Student: What is the target, and where is the site?

Tutor: It is the MI domain of Arabidopsis thaliana MA3 domain-containing translation regulatory factor 3. The site spans several helices and the C-terminal loop.

Student: The target sequence is: EVKKKIADILNEYVETGETYEACRCVRELGVSFFHHEVVKRALVTALENHAAEAPVLKLLNEAASENLISSSQMVKGFSRLRESLDDLALDIPSARTKFGLIVPKAVSGGWLDASFGYPSGE

The starting nanobody is: DVQLVESGGGLVQPGGSLRLSCAASGFDISTYIMGWFRQAPGKEREFIGAITPVLGRAWYAYSEKGRFTISRDNSKNTLYLQMNSLRPEDTAVYYCAALSLSRTRVGDIDYWGQGTLVTVSS

How are its mutants judged?

Tutor: Each is compared with the reference, the best design so far. All structures and effects come from computed models of the interface, not from measurements. Numbering is sequential along each chain, with no antibody scheme.

Student: In the binder's CDR3, Arg105 hydrogen-bonds to target His50, and Val106 rests on target Lys98, Leu101 and Ile102. Could p.Arg105Gln with p.Val106Glu cost the binder some grip?

Tutor: Yes, the predicted grip loosens greatly. No reliable placement emerges. Burying a charge against hydrophobic residues may be costly, though the swaps aren't separated.

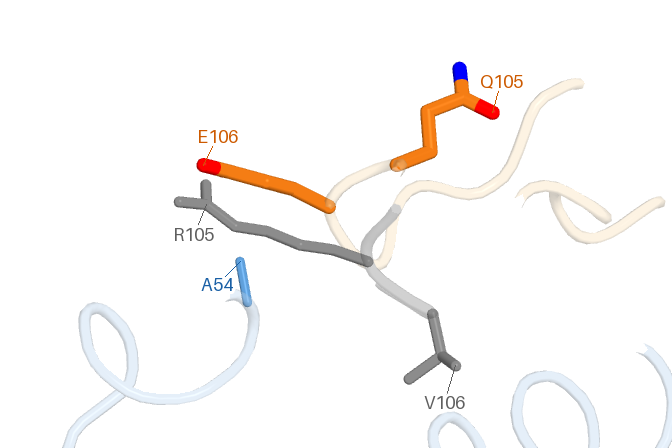
Swaps p.Arg105Gln and p.Val106Glu near target Ala54, with old side chains gray, new ones orange and target residues blue. Dashes in these pictures mark polar contacts in a single prediction; the discussion ignores those that don't recur across predictions.

Student: Binder Ala58 grazes target Gly117 and Tyr118, while Arg105 meets target His50, Glu53 and Ala54. Up, down, or flat: binding after p.Ala58Leu with p.Arg105Leu?

Tutor: Far down, by prediction. The complex is too uncertain for contacts to explain why.

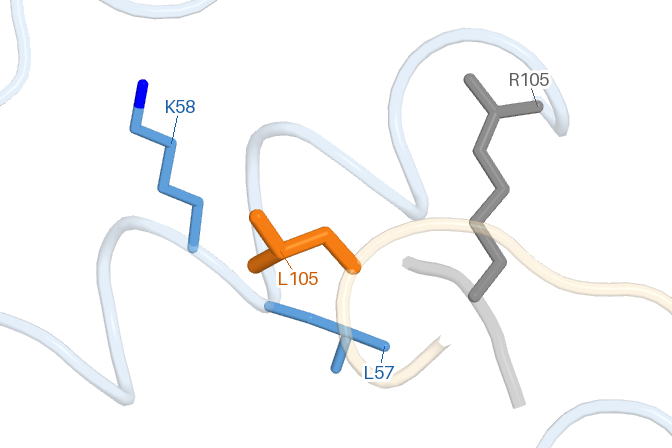
Swap p.Arg105Leu near target Leu57 and Lys58, with the old binder overlaid on the new pose.

Student: Binder Val54 has no lasting contact. Could p.Val54Ser, with p.Arg105Tyr beside target His50, weaken the interaction?

Tutor: Unlikely; it should strengthen it, and this mutant becomes the reference. Tyr105 lies against target His50, Glu53 and Ala54 without arginine's hydrogen bond. A broad ring may suit that surface, although Ser54, still without steady contact, could contribute indirectly.

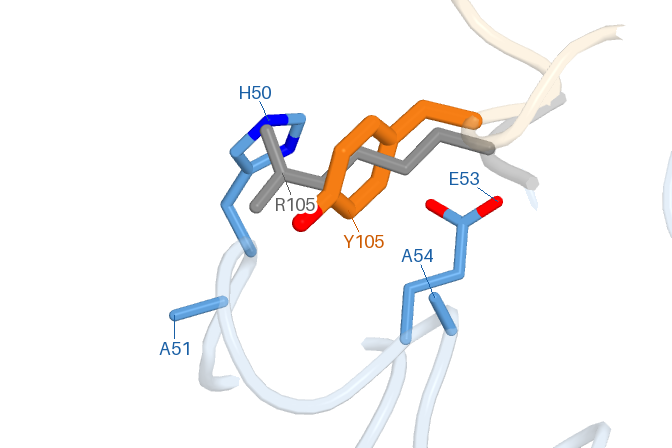
Swap p.Arg105Tyr beside target His50, Glu53 and Ala54.

Student: In CDR2, Arg57 hydrogen-bonds to target Ala114's backbone, and Ala58 now has no steady partner. Is binding enhanced by p.Arg57Thr with p.Ala58Pro?

Tutor: No, it is predicted to be essentially unaltered, so the reference stands. Both new residues meet target Tyr118, and proline also reaches Pro119, perhaps offsetting the lost bond.

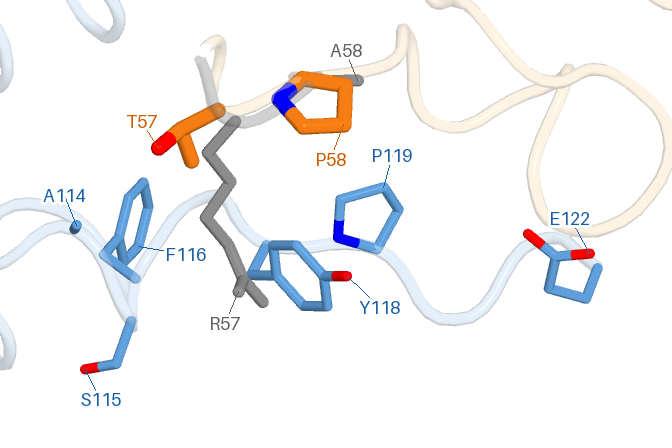
Swaps p.Arg57Thr and p.Ala58Pro near target Ala114, Tyr118 and Pro119.

Student: CDR3's Thr104 only brushes target Glu53, Ala54 and Lys105. Could p.Thr104Pro cost some grip?

Tutor: No, the modelled grip stays about as before, and the swap isn't kept. Proline also just skims the target, suggesting this side chain contributes little.

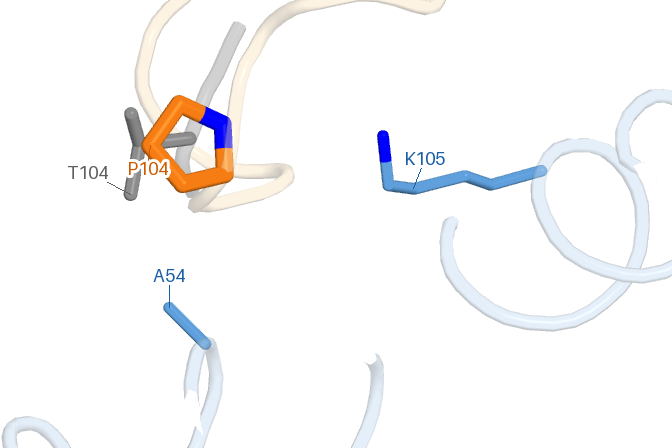
Swap p.Thr104Pro near target Ala54 and Lys105.

Student: CDR2's Trp59 nestles among target Arg82, Phe99, Gly100, Val103, Phe116 and Gly117. Up, down, or flat after p.Trp59Leu?

Tutor: Predicted binding goes down. Leucine touches target Val103, Pro104 and Gly117 but misses both phenylalanines. It is probably too small for this pocket.

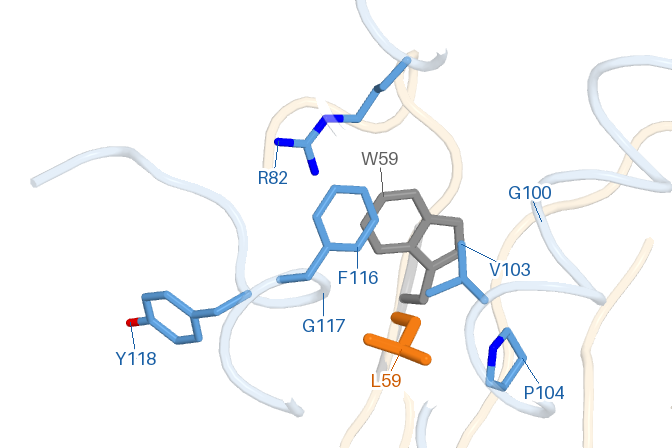
Swap p.Trp59Leu among target Arg82, Val103, Pro104 and Phe116.

Student: CDR1's Ile33 sits against target Pro104 and Lys105. Could p.Ile33Leu weaken the interaction?

Tutor: Yes, it likely weakens it greatly. Leucine retains only target Pro104, and the binder shifts. The two side chains are isomers, so branching seems to matter.

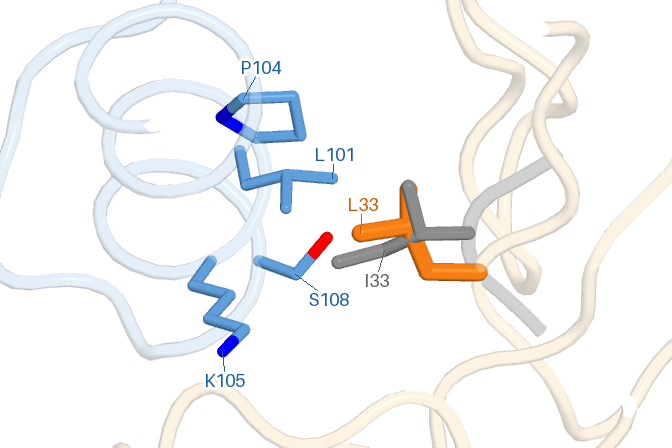
Swap p.Ile33Leu beside target Pro104 and Lys105.

Student: Binder Arg57 bonds to target Ala114, and the backbone of CDR3's Arg103 to target Lys105. Is binding enhanced by p.Arg57Tyr with p.Arg103Tyr?

Tutor: No, it is diminished in the prediction. Tyr57 reaches target Gly121 and Glu122, and Tyr103 hydrogen-bonds to target Trp111. But the binder moves, and its framework Phe37 and Phe47 leave target Thr97, which may outweigh those gains.

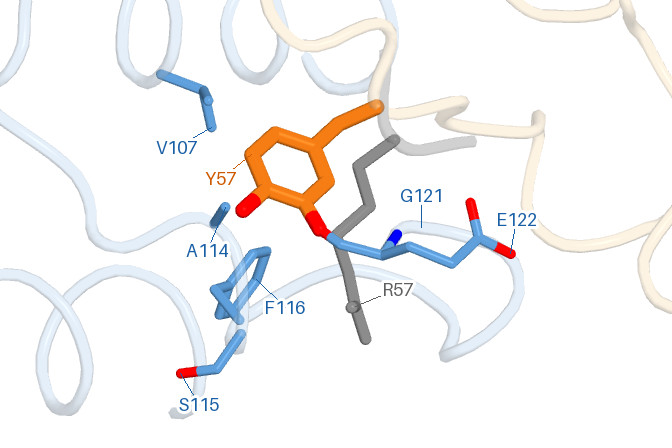
Swap p.Arg57Tyr near target Ala114, Gly121 and Glu122.

Student: Binder Arg103 bonds to target Lys105, while Tyr105 covers target His50, Glu53 and Ala54. Could p.Arg103Ser with the reversion p.Tyr105Arg cost some grip?

Tutor: Yes, the computed grip loosens sharply. Serine keeps the backbone bond and arginine hydrogen-bonds to target His50, yet the framework phenylalanines leave target Thr97. This fits a preference for tyrosine at 105 without isolating it.

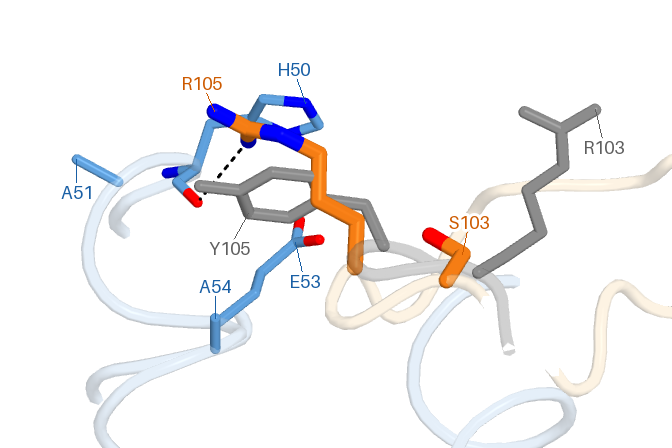
Swaps p.Arg103Ser and p.Tyr105Arg, with target His50, Glu53 and Ala54.

Student: CDR2's Pro53 grazes target Ser108, and CDR3's Ile109 grazes target Leu101. Up, down, or flat after p.Pro53Ser with p.Ile109Leu?

Tutor: Down, the model predicts. Ser53 has no steady contact. Leu109 settles on target Leu101 while binder Phe47 loses it, possibly a poor trade.

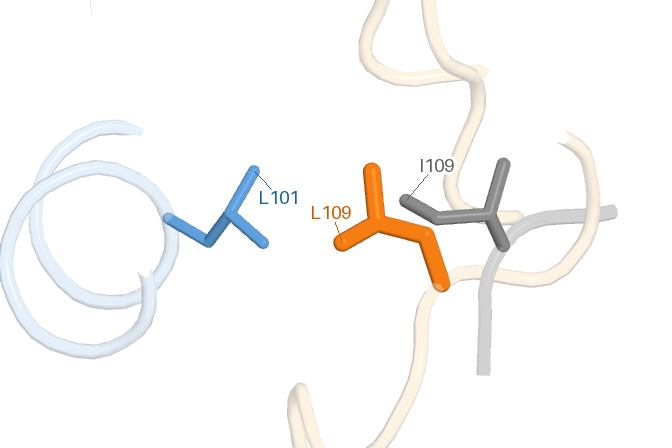
Swap p.Ile109Leu beside target Leu101.

Student: With binder Pro53 near target Ser108 and Arg103 bonded to target Lys105, could p.Pro53Ala with p.Arg103Ser weaken the interaction?

Tutor: Yes, it likely weakens it. Both new residues make backbone hydrogen bonds to those same partners, so the contacts offer no clear explanation.

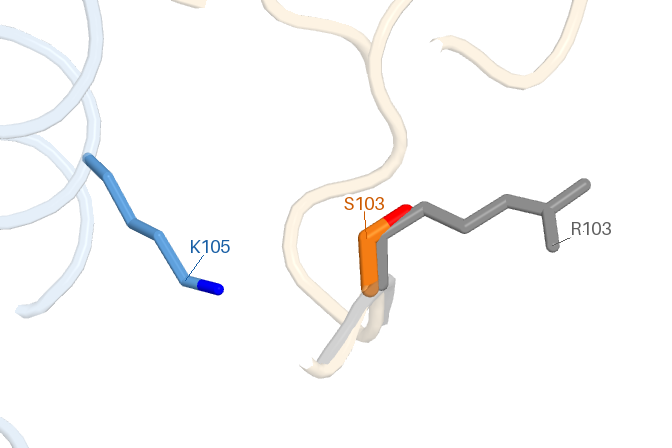
Swap p.Arg103Ser beside target Lys105.

Student: Binder Val106 touches target Leu101 and Ile102, and its backbone bonds to target Glu53. Is binding enhanced by p.Val106Leu?

Tutor: No, predicted binding is greatly diminished, and the binder finds no convincing position. Leucine is hydrophobic too, so its size or shape is the likely problem.

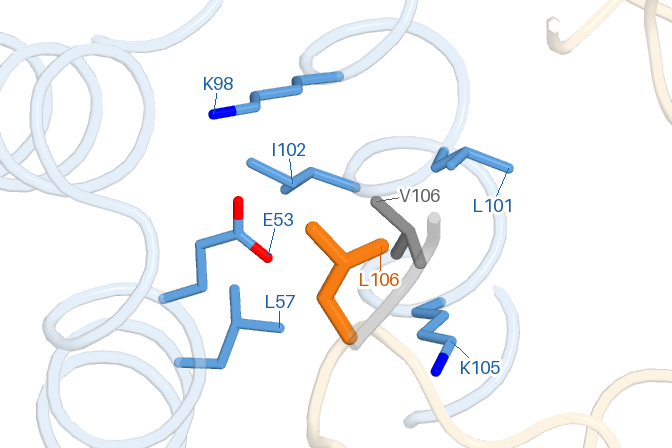
Swap p.Val106Leu among target Glu53, Leu101 and Ile102.

Student: Binder Pro53 skims target Ser108, and Arg57 bonds to target Ala114. Could p.Pro53Ala with p.Arg57Ser cost some grip?

Tutor: Yes, the grip is expected to loosen. Both replacements merely brush those partners. Losing arginine's contact or proline's stiffness could be responsible.

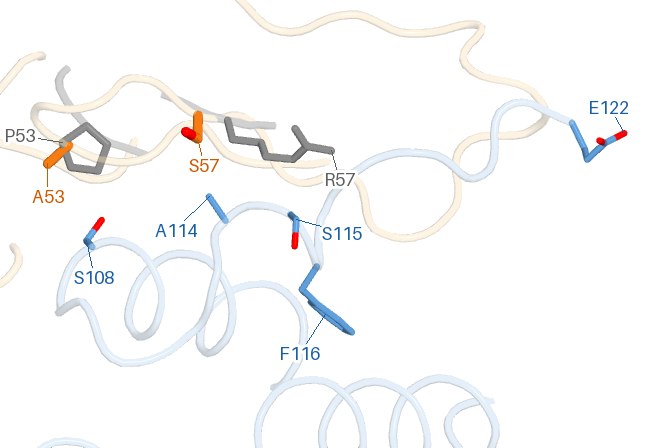
Swaps p.Pro53Ala and p.Arg57Ser near target Ser108 and Ala114.

Student: Back to binder Val106, against target Leu101 and Ile102. Up, down, or flat after p.Val106Tyr?

Tutor: Far down, as modelled. The binder shifts, and tyrosine lies on target Ala54, Leu57 and Lys105 instead. The ring probably cannot fit valine's niche.

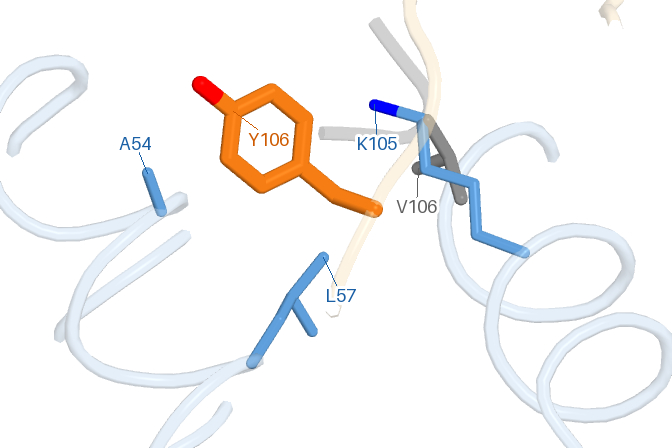
Swap p.Val106Tyr near target Ala54, Leu57 and Lys105, with the old binder overlaid on the new pose.

Student: CDR3's Gly107 has no steady contact. Could p.Gly107Leu weaken the interaction?

Tutor: Unlikely; it should strengthen it, and this mutant becomes the reference. Leucine rests on target Thr97 and Lys98, and binder Val106 regains Lys98. It seems to fill vacant space against the nonpolar parts of those side chains.

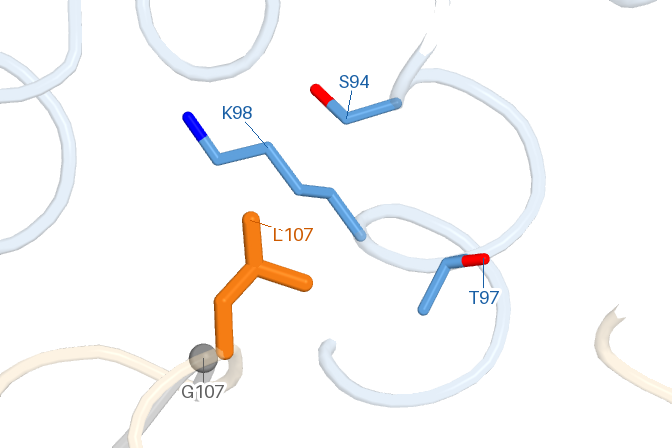
Swap p.Gly107Leu beside target Ser94, Thr97 and Lys98.

Student: With Leu107 now on target Thr97 and Lys98, is binding enhanced by p.Leu107His?

Tutor: No, it is predicted to be much diminished. Histidine leaves both and hydrogen-bonds to target His50. A polar ring apparently substitutes poorly for aliphatic packing.

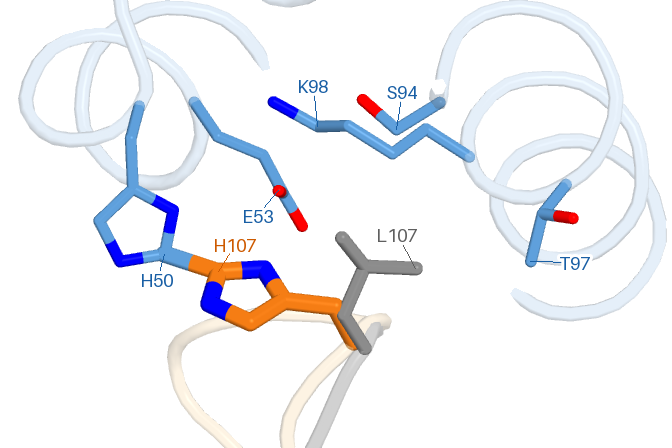
Swap p.Leu107His with target His50, Thr97 and Lys98.

Student: Binder Val106 now meets target Lys98, Leu101 and Ile102. Could p.Val106Thr cost some grip?

Tutor: Yes, the predicted grip loosens greatly. The binder moves, leaving threonine just brushing target Leu57 and Lys105. Threonine nearly matches valine's shape, so this niche probably disfavors a hydroxyl.

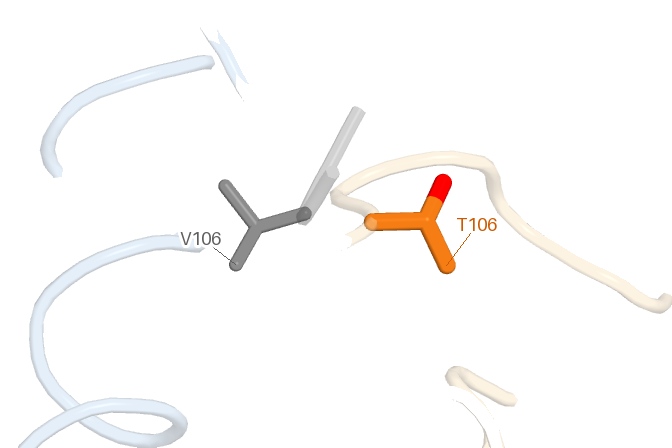
Swap p.Val106Thr, with the old binder overlaid on the new pose.

Student: Binder Arg57 now only grazes target Ala114, while Trp59 fills the pocket by target Phe99 and Phe116. Up, down, or flat after p.Arg57Ile with p.Trp59Tyr?

Tutor: Predicted binding goes up, making this the reference. Ile57 lies on target Ala114 and Gly117, and Tyr59 keeps most pocket contacts. Binder Gly56 and Ala58 gain backbone-to-backbone hydrogen bonds with target Ser120 and Tyr118, respectively. Together, the swaps may let CDR2 settle along the target's loop.

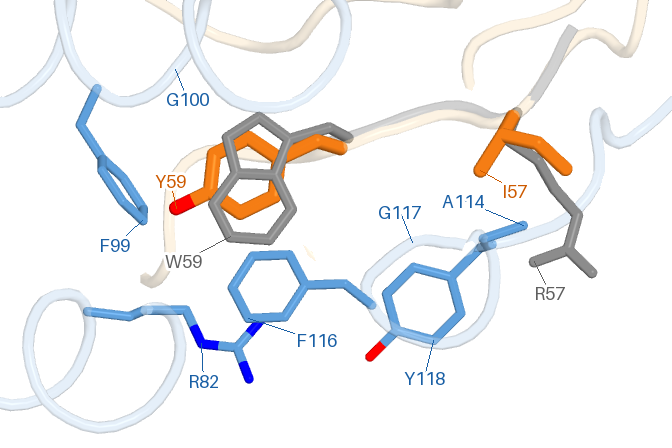
Swaps p.Arg57Ile and p.Trp59Tyr among target Phe99, Ala114, Phe116 and Gly117.

Student: Binder Pro53 now rests on target Ser108, and Ile57 on target Ala114 and Gly117. Could p.Pro53Gln with p.Ile57Val weaken the interaction?

Tutor: Yes, it likely weakens it greatly. Glutamine hydrogen-bonds to target Ser108, and valine meets target Gly117 and Tyr118. However, binder Phe47 loses target Leu101 and binder Tyr105 loses target His50, suggesting a disturbance across the interface.

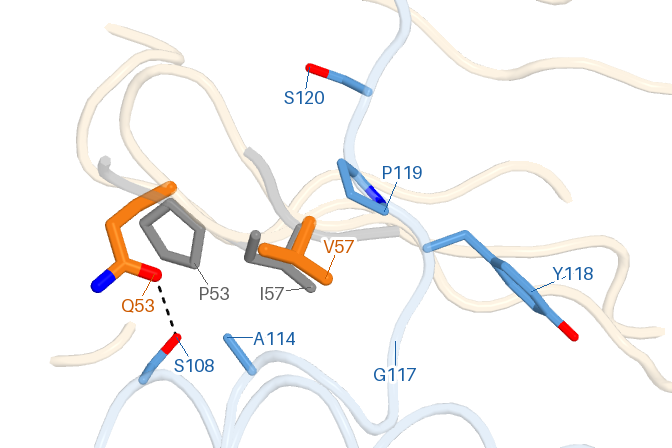
Swaps p.Pro53Gln and p.Ile57Val near target Ser108, Gly117 and Tyr118.

Student: Which design is best overall?

Tutor: The one carrying p.Val54Ser, p.Arg57Ile, p.Trp59Tyr, p.Arg105Tyr and p.Gly107Leu, predicted to bind far better than the start. Its sequence is: DVQLVESGGGLVQPGGSLRLSCAASGFDISTYIMGWFRQAPGKEREFIGAITPSLGIAYYAYSEKGRFTISRDNSKNTLYLQMNSLRPEDTAVYYCAALSLSRTYVLDIDYWGQGTLVTVSS

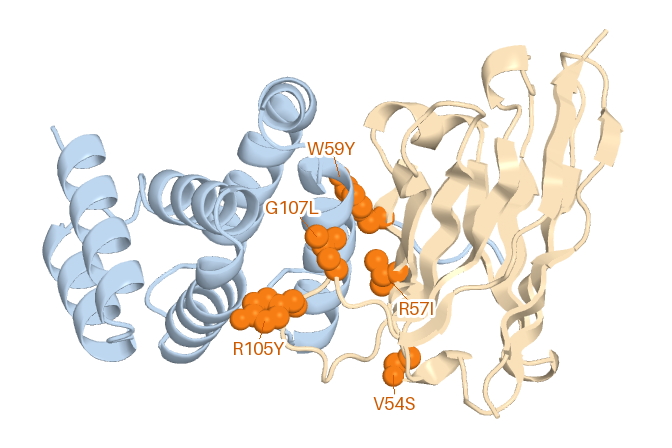
The final complex, with the target pale blue, the binder pale orange and side chains that differ from the start as orange spheres.

Student: So what does this target want from a binder?

Tutor: The predictions favor closely fitted hydrophobic side chains: binder Val106 against target Leu101 and Ile102, binder Leu107 on target Thr97 and Lys98, and binder Ile33 on target Pro104 and Lys105. They favor an aromatic at 59, in the pocket by target Phe99 and Phe116. Binder Tyr59 with Ile57 is preferred, as is Tyr105 with Ser54, though each gain belongs to a pair.

They argue against enlarging binder Val106 or making it polar, changing the branching at 33, or putting leucine at 59 or histidine at 107. Binder Pro53 looks worth keeping, though it is never swapped alone. Extra hydrogen bonds guarantee nothing, and many poorer mutants lose the packing of framework Phe37 or Phe47 against target Thr97, so the predictions favor adding contacts while preserving that fit.